Scientist: An arginine sits in a loop at this site on hydroxyacylglutathione hydrolase, amid both acidic and aromatic neighbours. How should a nanobody meet it?

The target is MRLTALPAFEDNYIWALVAADGRAVIVDPGQAEPVFAAAEREGFTPSAVLLTHHHADHIGGVAALQQRWPDLELFGPADERSPADARQVGQGERLTLLGMGFEVLEVPGHTRSHIAFVTDEHLFSGDTLFSLGCGRMFEGTAPQMFDSLQRLASLPGETLVCCGHEYTLANASFALHVDPTNAALQRRQQEAQAMRQAARPTLPISLKSELATNPFLRTSSSEIRAAAAARASCALSSDVDVFAELRRWKDEFRA

The starting nanobody is QVQLVESGGGSVQAGGSLRLSCAASGQTSNILTVGWFRQAPGKEREGVAALFRAADYTYYADSVKGRFTVSLDNAKNTVYLQMNSLKPEDTALYYCAASQGSLDNVYELEERGYWGQGTQVTVSA

A model of the two together, with the target as the first chain:
Amino acid sequence: MRLTALPAFEDNYIWALVAADGRAVIVDPGQAEPVFAAAEREGFTPSAVLLTHHHADHIGGVAALQQRWPDLELFGPADERSPADARQVGQGERLTLLGMGFEVLEVPGHTRSHIAFVTDEHLFSGDTLFSLGCGRMFEGTAPQMFDSLQRLASLPGETLVCCGHEYTLANASFALHVDPTNAALQRRQQEAQAMRQAARPTLPISLKSELATNPFLRTSSSEIRAAAAARASCALSSDVDVFAELRRWKDEFRA
Amino acid sequence: QVQLVESGGGSVQAGGSLRLSCAASGQTSNILTVGWFRQAPGKEREGVAALFRAADYTYYADSVKGRFTVSLDNAKNTVYLQMNSLKPEDTALYYCAASQGSLDNVYELEERGYWGQGTQVTVSA
């Protein structure tokens, strides 16, 4: 199996897992054209699509992919806004695609029905967990998003996070504002800067790296708790309250 | 590249209505975020309303909620701002902005968007 990140729109990634026989699993194809181009260039054939959530920049290419490859299998959340012919999958469901096992985790917060797909090596987190950040809560609450992120954070540290967007540098600006003396974060920002200057993806990234750097996964850190409490102008007694303050702060943050 | 041209500005009495238009041209396929900003003389530019199309979410500044409505005509690649119950404090230069990115808030749209040249709205007491 070979993993490839396919750029789409301004900052989306479509993920492709390509088996040795040339069949591929495609994650969150918001556009079909990047998949068409990669399939031709690399000689793979999509056989399945995994959808983390219903947002247009994650599902927008599905119809064109189905027209090009009529035998394509679709899997997505239990949500009426997802493609109607997708098989709805939920918490704890296991899929075998291309001889590889995928486990489904429900991770509401960004959307009410958001799911993630986990293999032995990869986490396809969509817009729930980014490098150095997390998704905005369009349909969820802070306790929901926090629980979802904690569920992802409990995966093995070597798991590679394959998220939906190239947000690492923008997220690093906020993260360094909150946690400026974190050396691992400083190094991650410098590495991501060099990658972007060379037009390279900053993803995938290990979960271990995110646990050391991502402020939304570090709400128990005394430095992050202090920064959040200062921002809120009051004591914050729980990790969920720290998380909620960080999310509100980032929503209003100007770099 | 995306080019944006605003129109529909003008003068109106307090309590009146105006409809602003923003025509997009160039590489307009896959625009995911559109919005309106305004800048009154001597003040900082502020986000007024935005459509986050990927998330099917609409943002309004508190000062305009219930009075302003943003919409998009996909066939014409035109963004509208319907402004009702106008007040003198709505007097400003109004800008349209758009992005092909799936942005999370108006500050990202302000930083990363393509911009129009603006259209003046003047509301008399």

Colleague: That is the target's Arg136, met by the binder's CDR2 and CDR3. Numbering is sequential along each chain, not an antibody scheme. All structures and outcomes here are computed, not measured.

Scientist: What does p.Ser102Leu/p.Tyr107Lys do in CDR3?

Colleague: It is predicted to bind far more weakly, so the starting design stays. Ser102 hydrogen-bonds to the target's Asp57 and Tyr167, and Tyr107 rests against its Glu252 and Arg254. The variant has no reliable pose, leaving the cause unresolved.

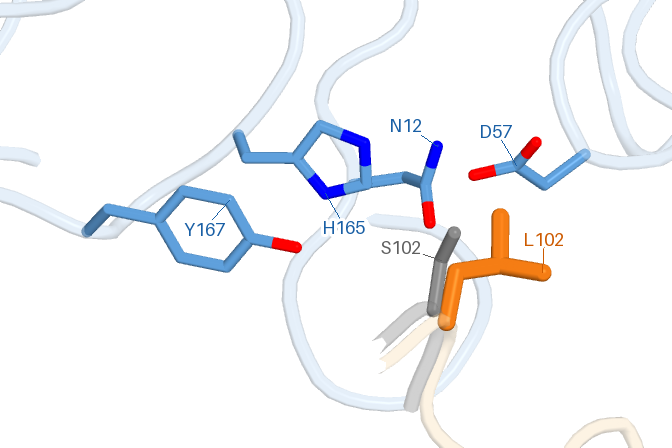
p.Ser102Leu overlaid on the earlier pose near target Asp57 and Tyr167, with the old side chain gray, the new orange and the target blue. Here and below, any dashes link polar atoms that lie close in one sampled model; only those that persist from model to model count as bonds in the text.

Scientist: And p.Phe52Trp/p.Asp104Ser?

Colleague: The predicted effect is strongly positive, making this the current lead. In CDR2, Phe52 only grazes the target's Arg136, whereas the broader tryptophan covers both Arg136 and Phe138. Ser104 keeps the backbone hydrogen bond to Arg136 and adds a bond to target Lys250. Either edit could be responsible.

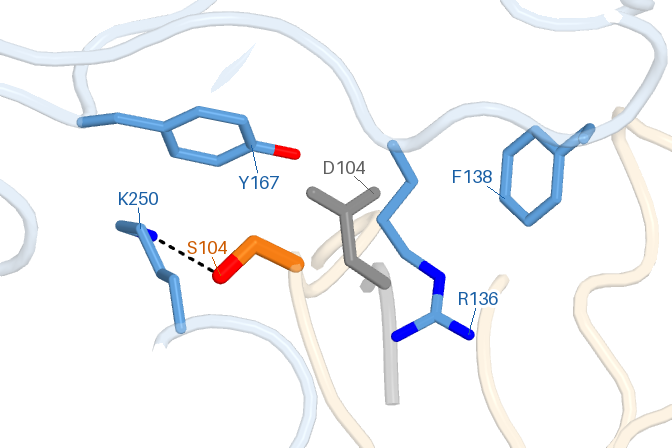
p.Asp104Ser with target Arg136 and Lys250.

Scientist: Next, p.Leu103Gly/p.Ser104Glu?

Colleague: This ranks higher and becomes the current lead. Leu103 makes little contact, but glycine's backbone hydrogen-bonds to the target's Asp11, Arg136 and Tyr167. Glu104 lies against target Phe130 and Tyr167 and turns the Lys250 bond into a salt bridge.

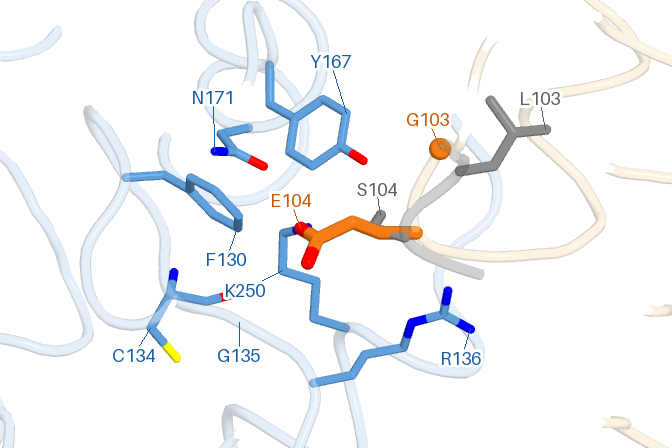
p.Leu103Gly/p.Ser104Glu with target Arg136, Tyr167 and Lys250.

Scientist: What about p.Tyr57Gly/p.Glu104Asp?

Colleague: It is expected to be a stronger binder, and both edits carry forward. CDR2 gives up the tyrosine's packing on target Phe138, while Trp52 regains contact with that ring. Asp104 bridges to the target's Arg247 and Lys250, despite nearby Asp251. The starting aspartate lacks these bridges, so its surroundings probably matter.

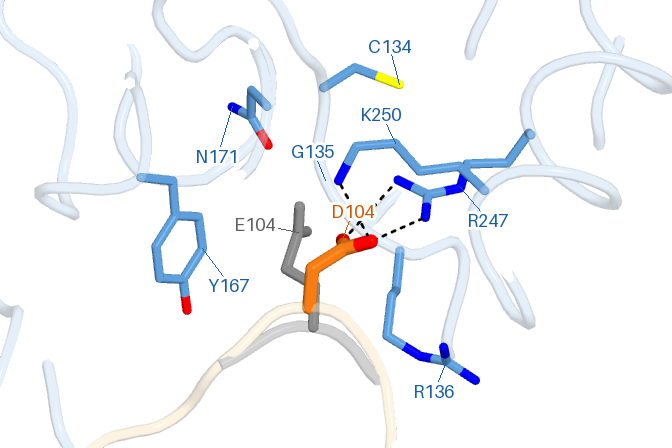
p.Glu104Asp with target Arg247 and Lys250.

Scientist: How does p.Gly101Lys/p.Tyr107Phe fare?

Colleague: It ranks far lower and is dropped. Phe107 keeps the tyrosine's contacts. Lys101 lies against the target's Glu10 and Asp11, but the hydrogen bonds to them from binder residues 99 to 102 disappear. A side chain replacing glycine may distort this stretch.

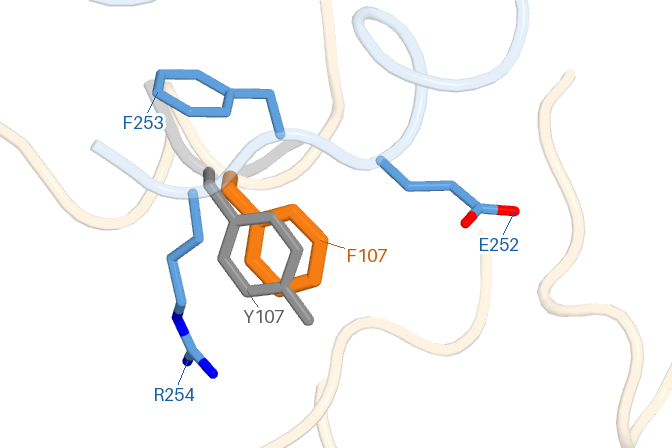
p.Tyr107Phe with target Glu252 and Arg254.

Scientist: And p.Gln100Met/p.Glu108Ala, also in CDR3?

Colleague: Predicted binding is essentially unchanged, so the current lead stays. Met100 retains the backbone bond to target Glu10 and adds packing there. Ala108 loses only a glancing contact with target Ala170.

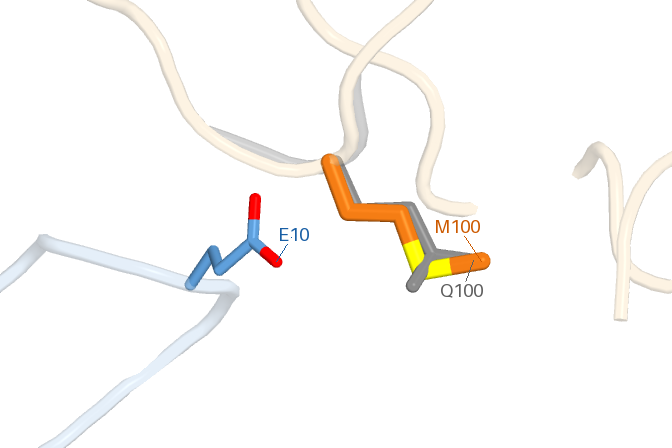
p.Gln100Met with target Glu10.

Scientist: What happens with p.Asn30Val/p.Tyr59Lys?

Colleague: The pair is predicted to destabilize the complex and is not kept. In CDR1, valine loosens Asn30's contact with target Phe9. In CDR2, lysine replaces a tyrosine that hardly reaches the target and puts positive charge near Arg136, plausibly causing repulsion.

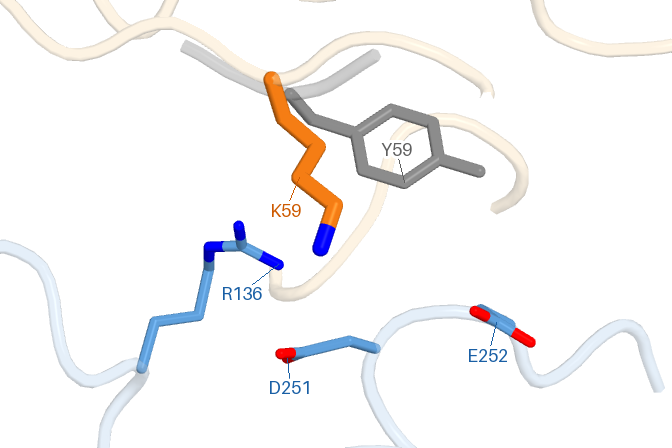
p.Tyr59Lys with target Arg136, Asp251 and Glu252.

Scientist: And that lysine in p.Gly57Lys/p.Tyr59Lys?

Colleague: A weaker binder is expected, and the current lead stands. Lys57 gains packing on the target's Phe138 and a salt bridge to Glu139, but Lys59 again approaches Arg136. Two losses sharing that edit point toward repulsion, without isolating it.

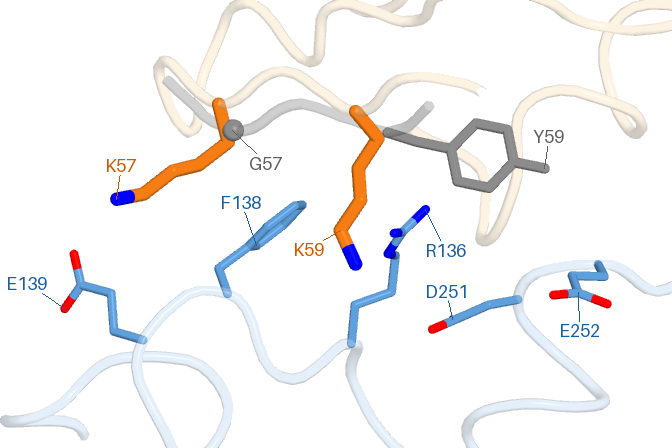
p.Gly57Lys/p.Tyr59Lys with target Arg136, Phe138 and Glu139.

Scientist: What about p.Ala54Ser/p.Gly103Leu?

Colleague: It ranks about level and is set aside. In CDR2, Ser54 keeps the backbone bond to target Ala56 and adds a hydrogen bond to target Asp57. Leu103 loses glycine's bond to Tyr167, but binder Ser102 picks one up, perhaps compensating.

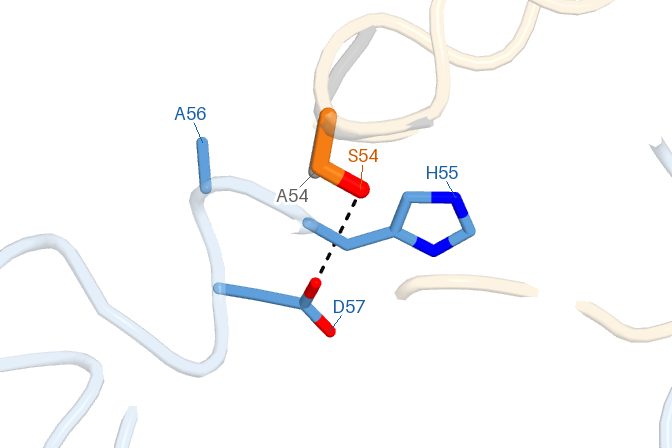
p.Ala54Ser with target Ala56 and Asp57.

Scientist: How about p.Asn30Phe/p.Tyr59Trp?

Colleague: The predicted effect is neutral, so neither carries forward. Phe30 only brushes the target's Phe9 and Gln31, while Trp59 settles against Arg136. A ring seems better tolerated there than a positive charge.

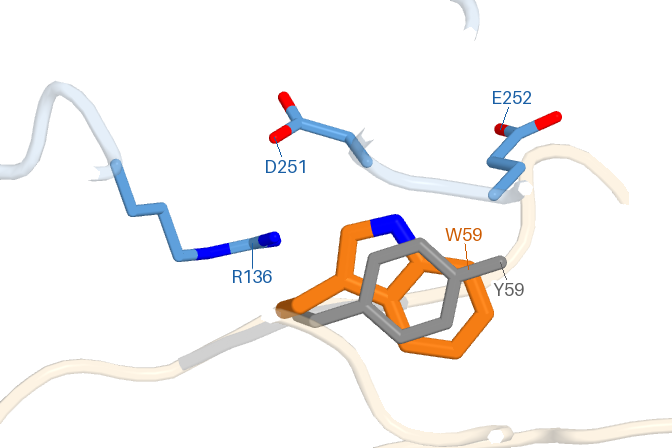
p.Tyr59Trp with target Arg136.

Scientist: What does p.Ala55Pro/p.Gln100Leu give?

Colleague: Much weaker binding is predicted, and the pair is dropped. Pro55 contacts the target's His55 and Phe138 as alanine does, and Leu100 behaves like the tolerated methionine. The contacts do not explain the loss, though proline may strain CDR2.

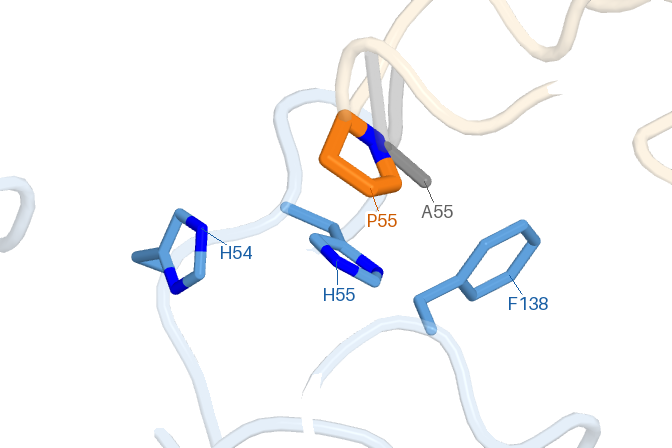
p.Ala55Pro with target His55 and Phe138.

Scientist: Next is p.Asp104Ser/p.Asn105Tyr.

Colleague: This ranks far below the current lead, which stays. The edits remove Asp104's bridging charge and the Asn105 amide, which hydrogen-bonds to the backbone of target Lys250 and Phe253. No dependable pose emerges. Ser104 appears in an earlier improvement, so the bulky tyrosine is the likelier problem.

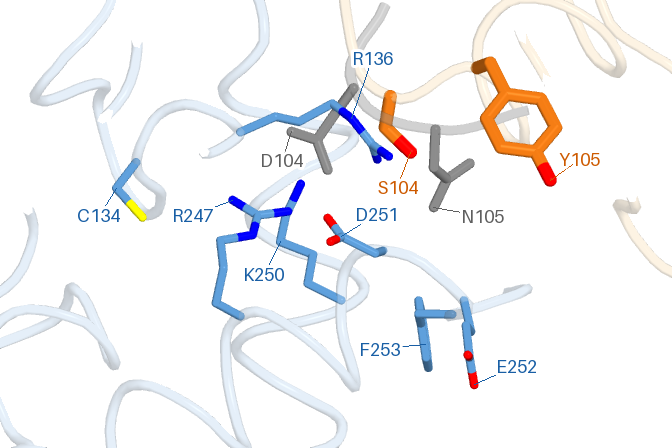
p.Asp104Ser/p.Asn105Tyr with target Arg247, Lys250 and Phe253.

Scientist: And p.Trp52Gln/p.Thr58Gly in CDR2?

Colleague: The predicted effect is strongly negative, so both are discarded. Gln52 still meets target Phe138 but no longer covers Arg136, and Gly58 loses threonine's faint contact with that arginine. Binder Ala54 also loses its backbone bond to target Ala56, suggesting that the loop shifts.

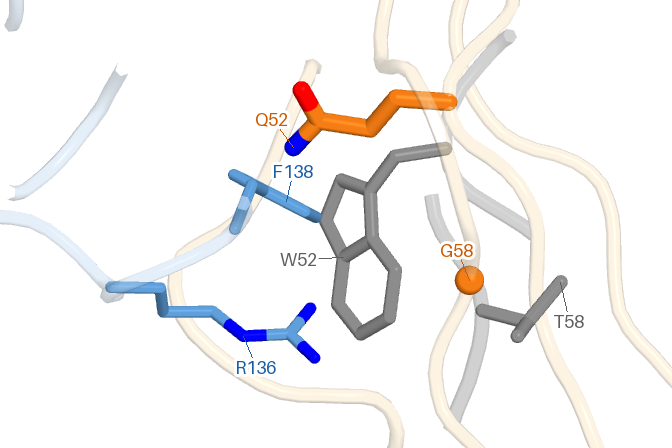
p.Trp52Gln/p.Thr58Gly with target Arg136 and Phe138.

Scientist: What about p.Leu32Met/p.Ser102Asn?

Colleague: It ranks much the same and is not adopted. In CDR1, Met32 preserves leucine's contacts with the target's Phe9 and Asp57. Asn102 adds a hydrogen bond to Asp57 and contact with target His165, but binder Ser99 and Gln100 lose their bonds to Glu10, possibly cancelling the gain.

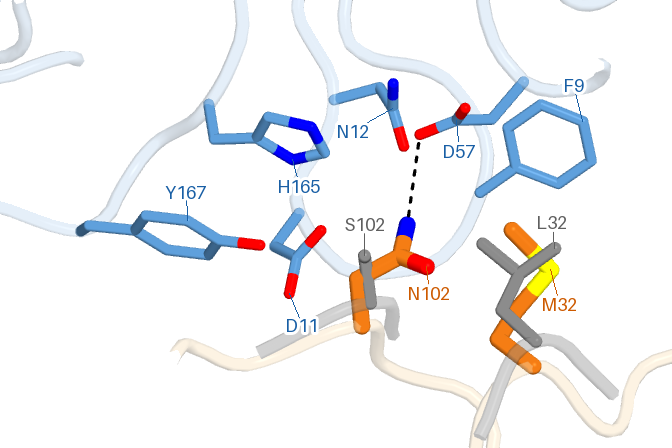
p.Leu32Met/p.Ser102Asn with target Phe9, Asp57 and His165.

Scientist: How does p.Asn105His/p.Glu110Tyr compare?

Colleague: It is predicted to bind more weakly, leaving the current lead in place. His105 touches the target's Lys250 and Phe253 without asparagine's hydrogen bonds. Tyr110, also in CDR3, loses glutamate's salt bridge to target Arg254. Either loss could matter.

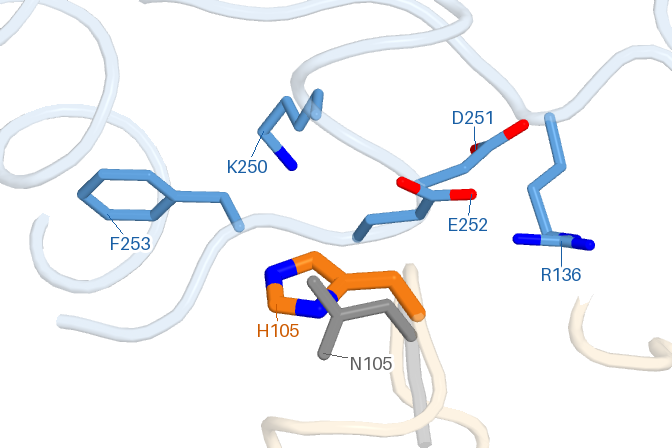
p.Asn105His with target Lys250 and Phe253.

Scientist: And p.Asn105Thr/p.Arg112Tyr?

Colleague: It is expected to be a far weaker binder and is dropped. Neither new CDR3 residue holds a lasting contact, so Asn105's hydrogen bonds and Arg112's salt bridge to target Asp11 vanish. Framework Glu44 and Arg45 also lose their bonds to target Arg254.

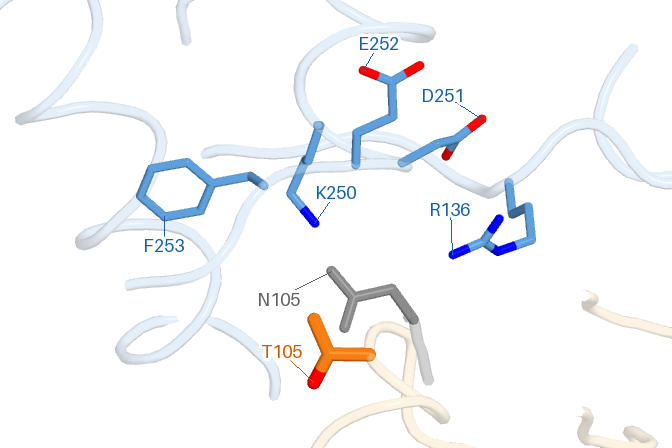
p.Asn105Thr with target Lys250 and Phe253.

Scientist: Which design is best overall?

Colleague: The one from step four, carrying p.Phe52Trp/p.Tyr57Gly/p.Leu103Gly, with position 104 back at aspartate. It is predicted to bind far more tightly than the start, with a confidently modelled interface.

Its sequence is QVQLVESGGGSVQAGGSLRLSCAASGQTSNILTVGWFRQAPGKEREGVAALWRAADGTYYADSVKGRFTVSLDNAKNTVYLQMNSLKPEDTALYYCAASQGSGDNVYELEERGYWGQGTQVTVSA

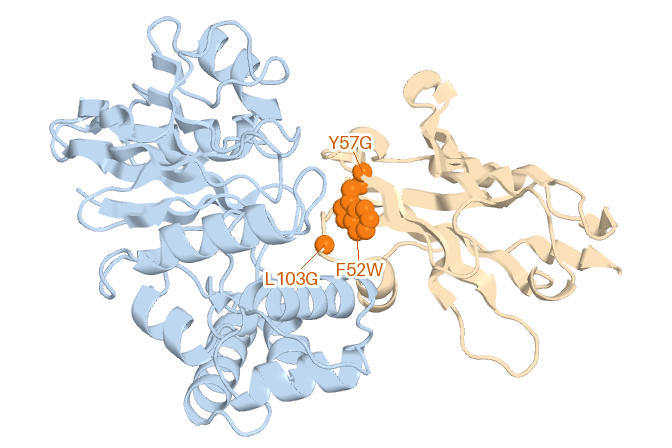
The final complex, with the target pale blue, the binder pale orange and changed side chains as orange spheres.

Scientist: So what does this target want?

Colleague: With every edit paired, individual credit remains an inference. The predictions favor a broad aromatic at binder position 52 over the target's Arg136 and Phe138, and small residues at 54 and 55 beside its His55 to Asp57 loop. In CDR3, they favor Gly101 within a stretch bonded to target Glu10 and Asp11, an acid at 104 facing Arg247 and Lys250, and Asn105's amide reaching the target backbone. Binder Glu110 and Arg112 complement the charges of target Arg254 and Asp11.

Binder positions 32, 103 and 108 appear more forgiving. The predictions argue against positive charge at 59, proline at 55, lysine at 101, and replacing Asn105 with side chains that lose its hydrogen bonds.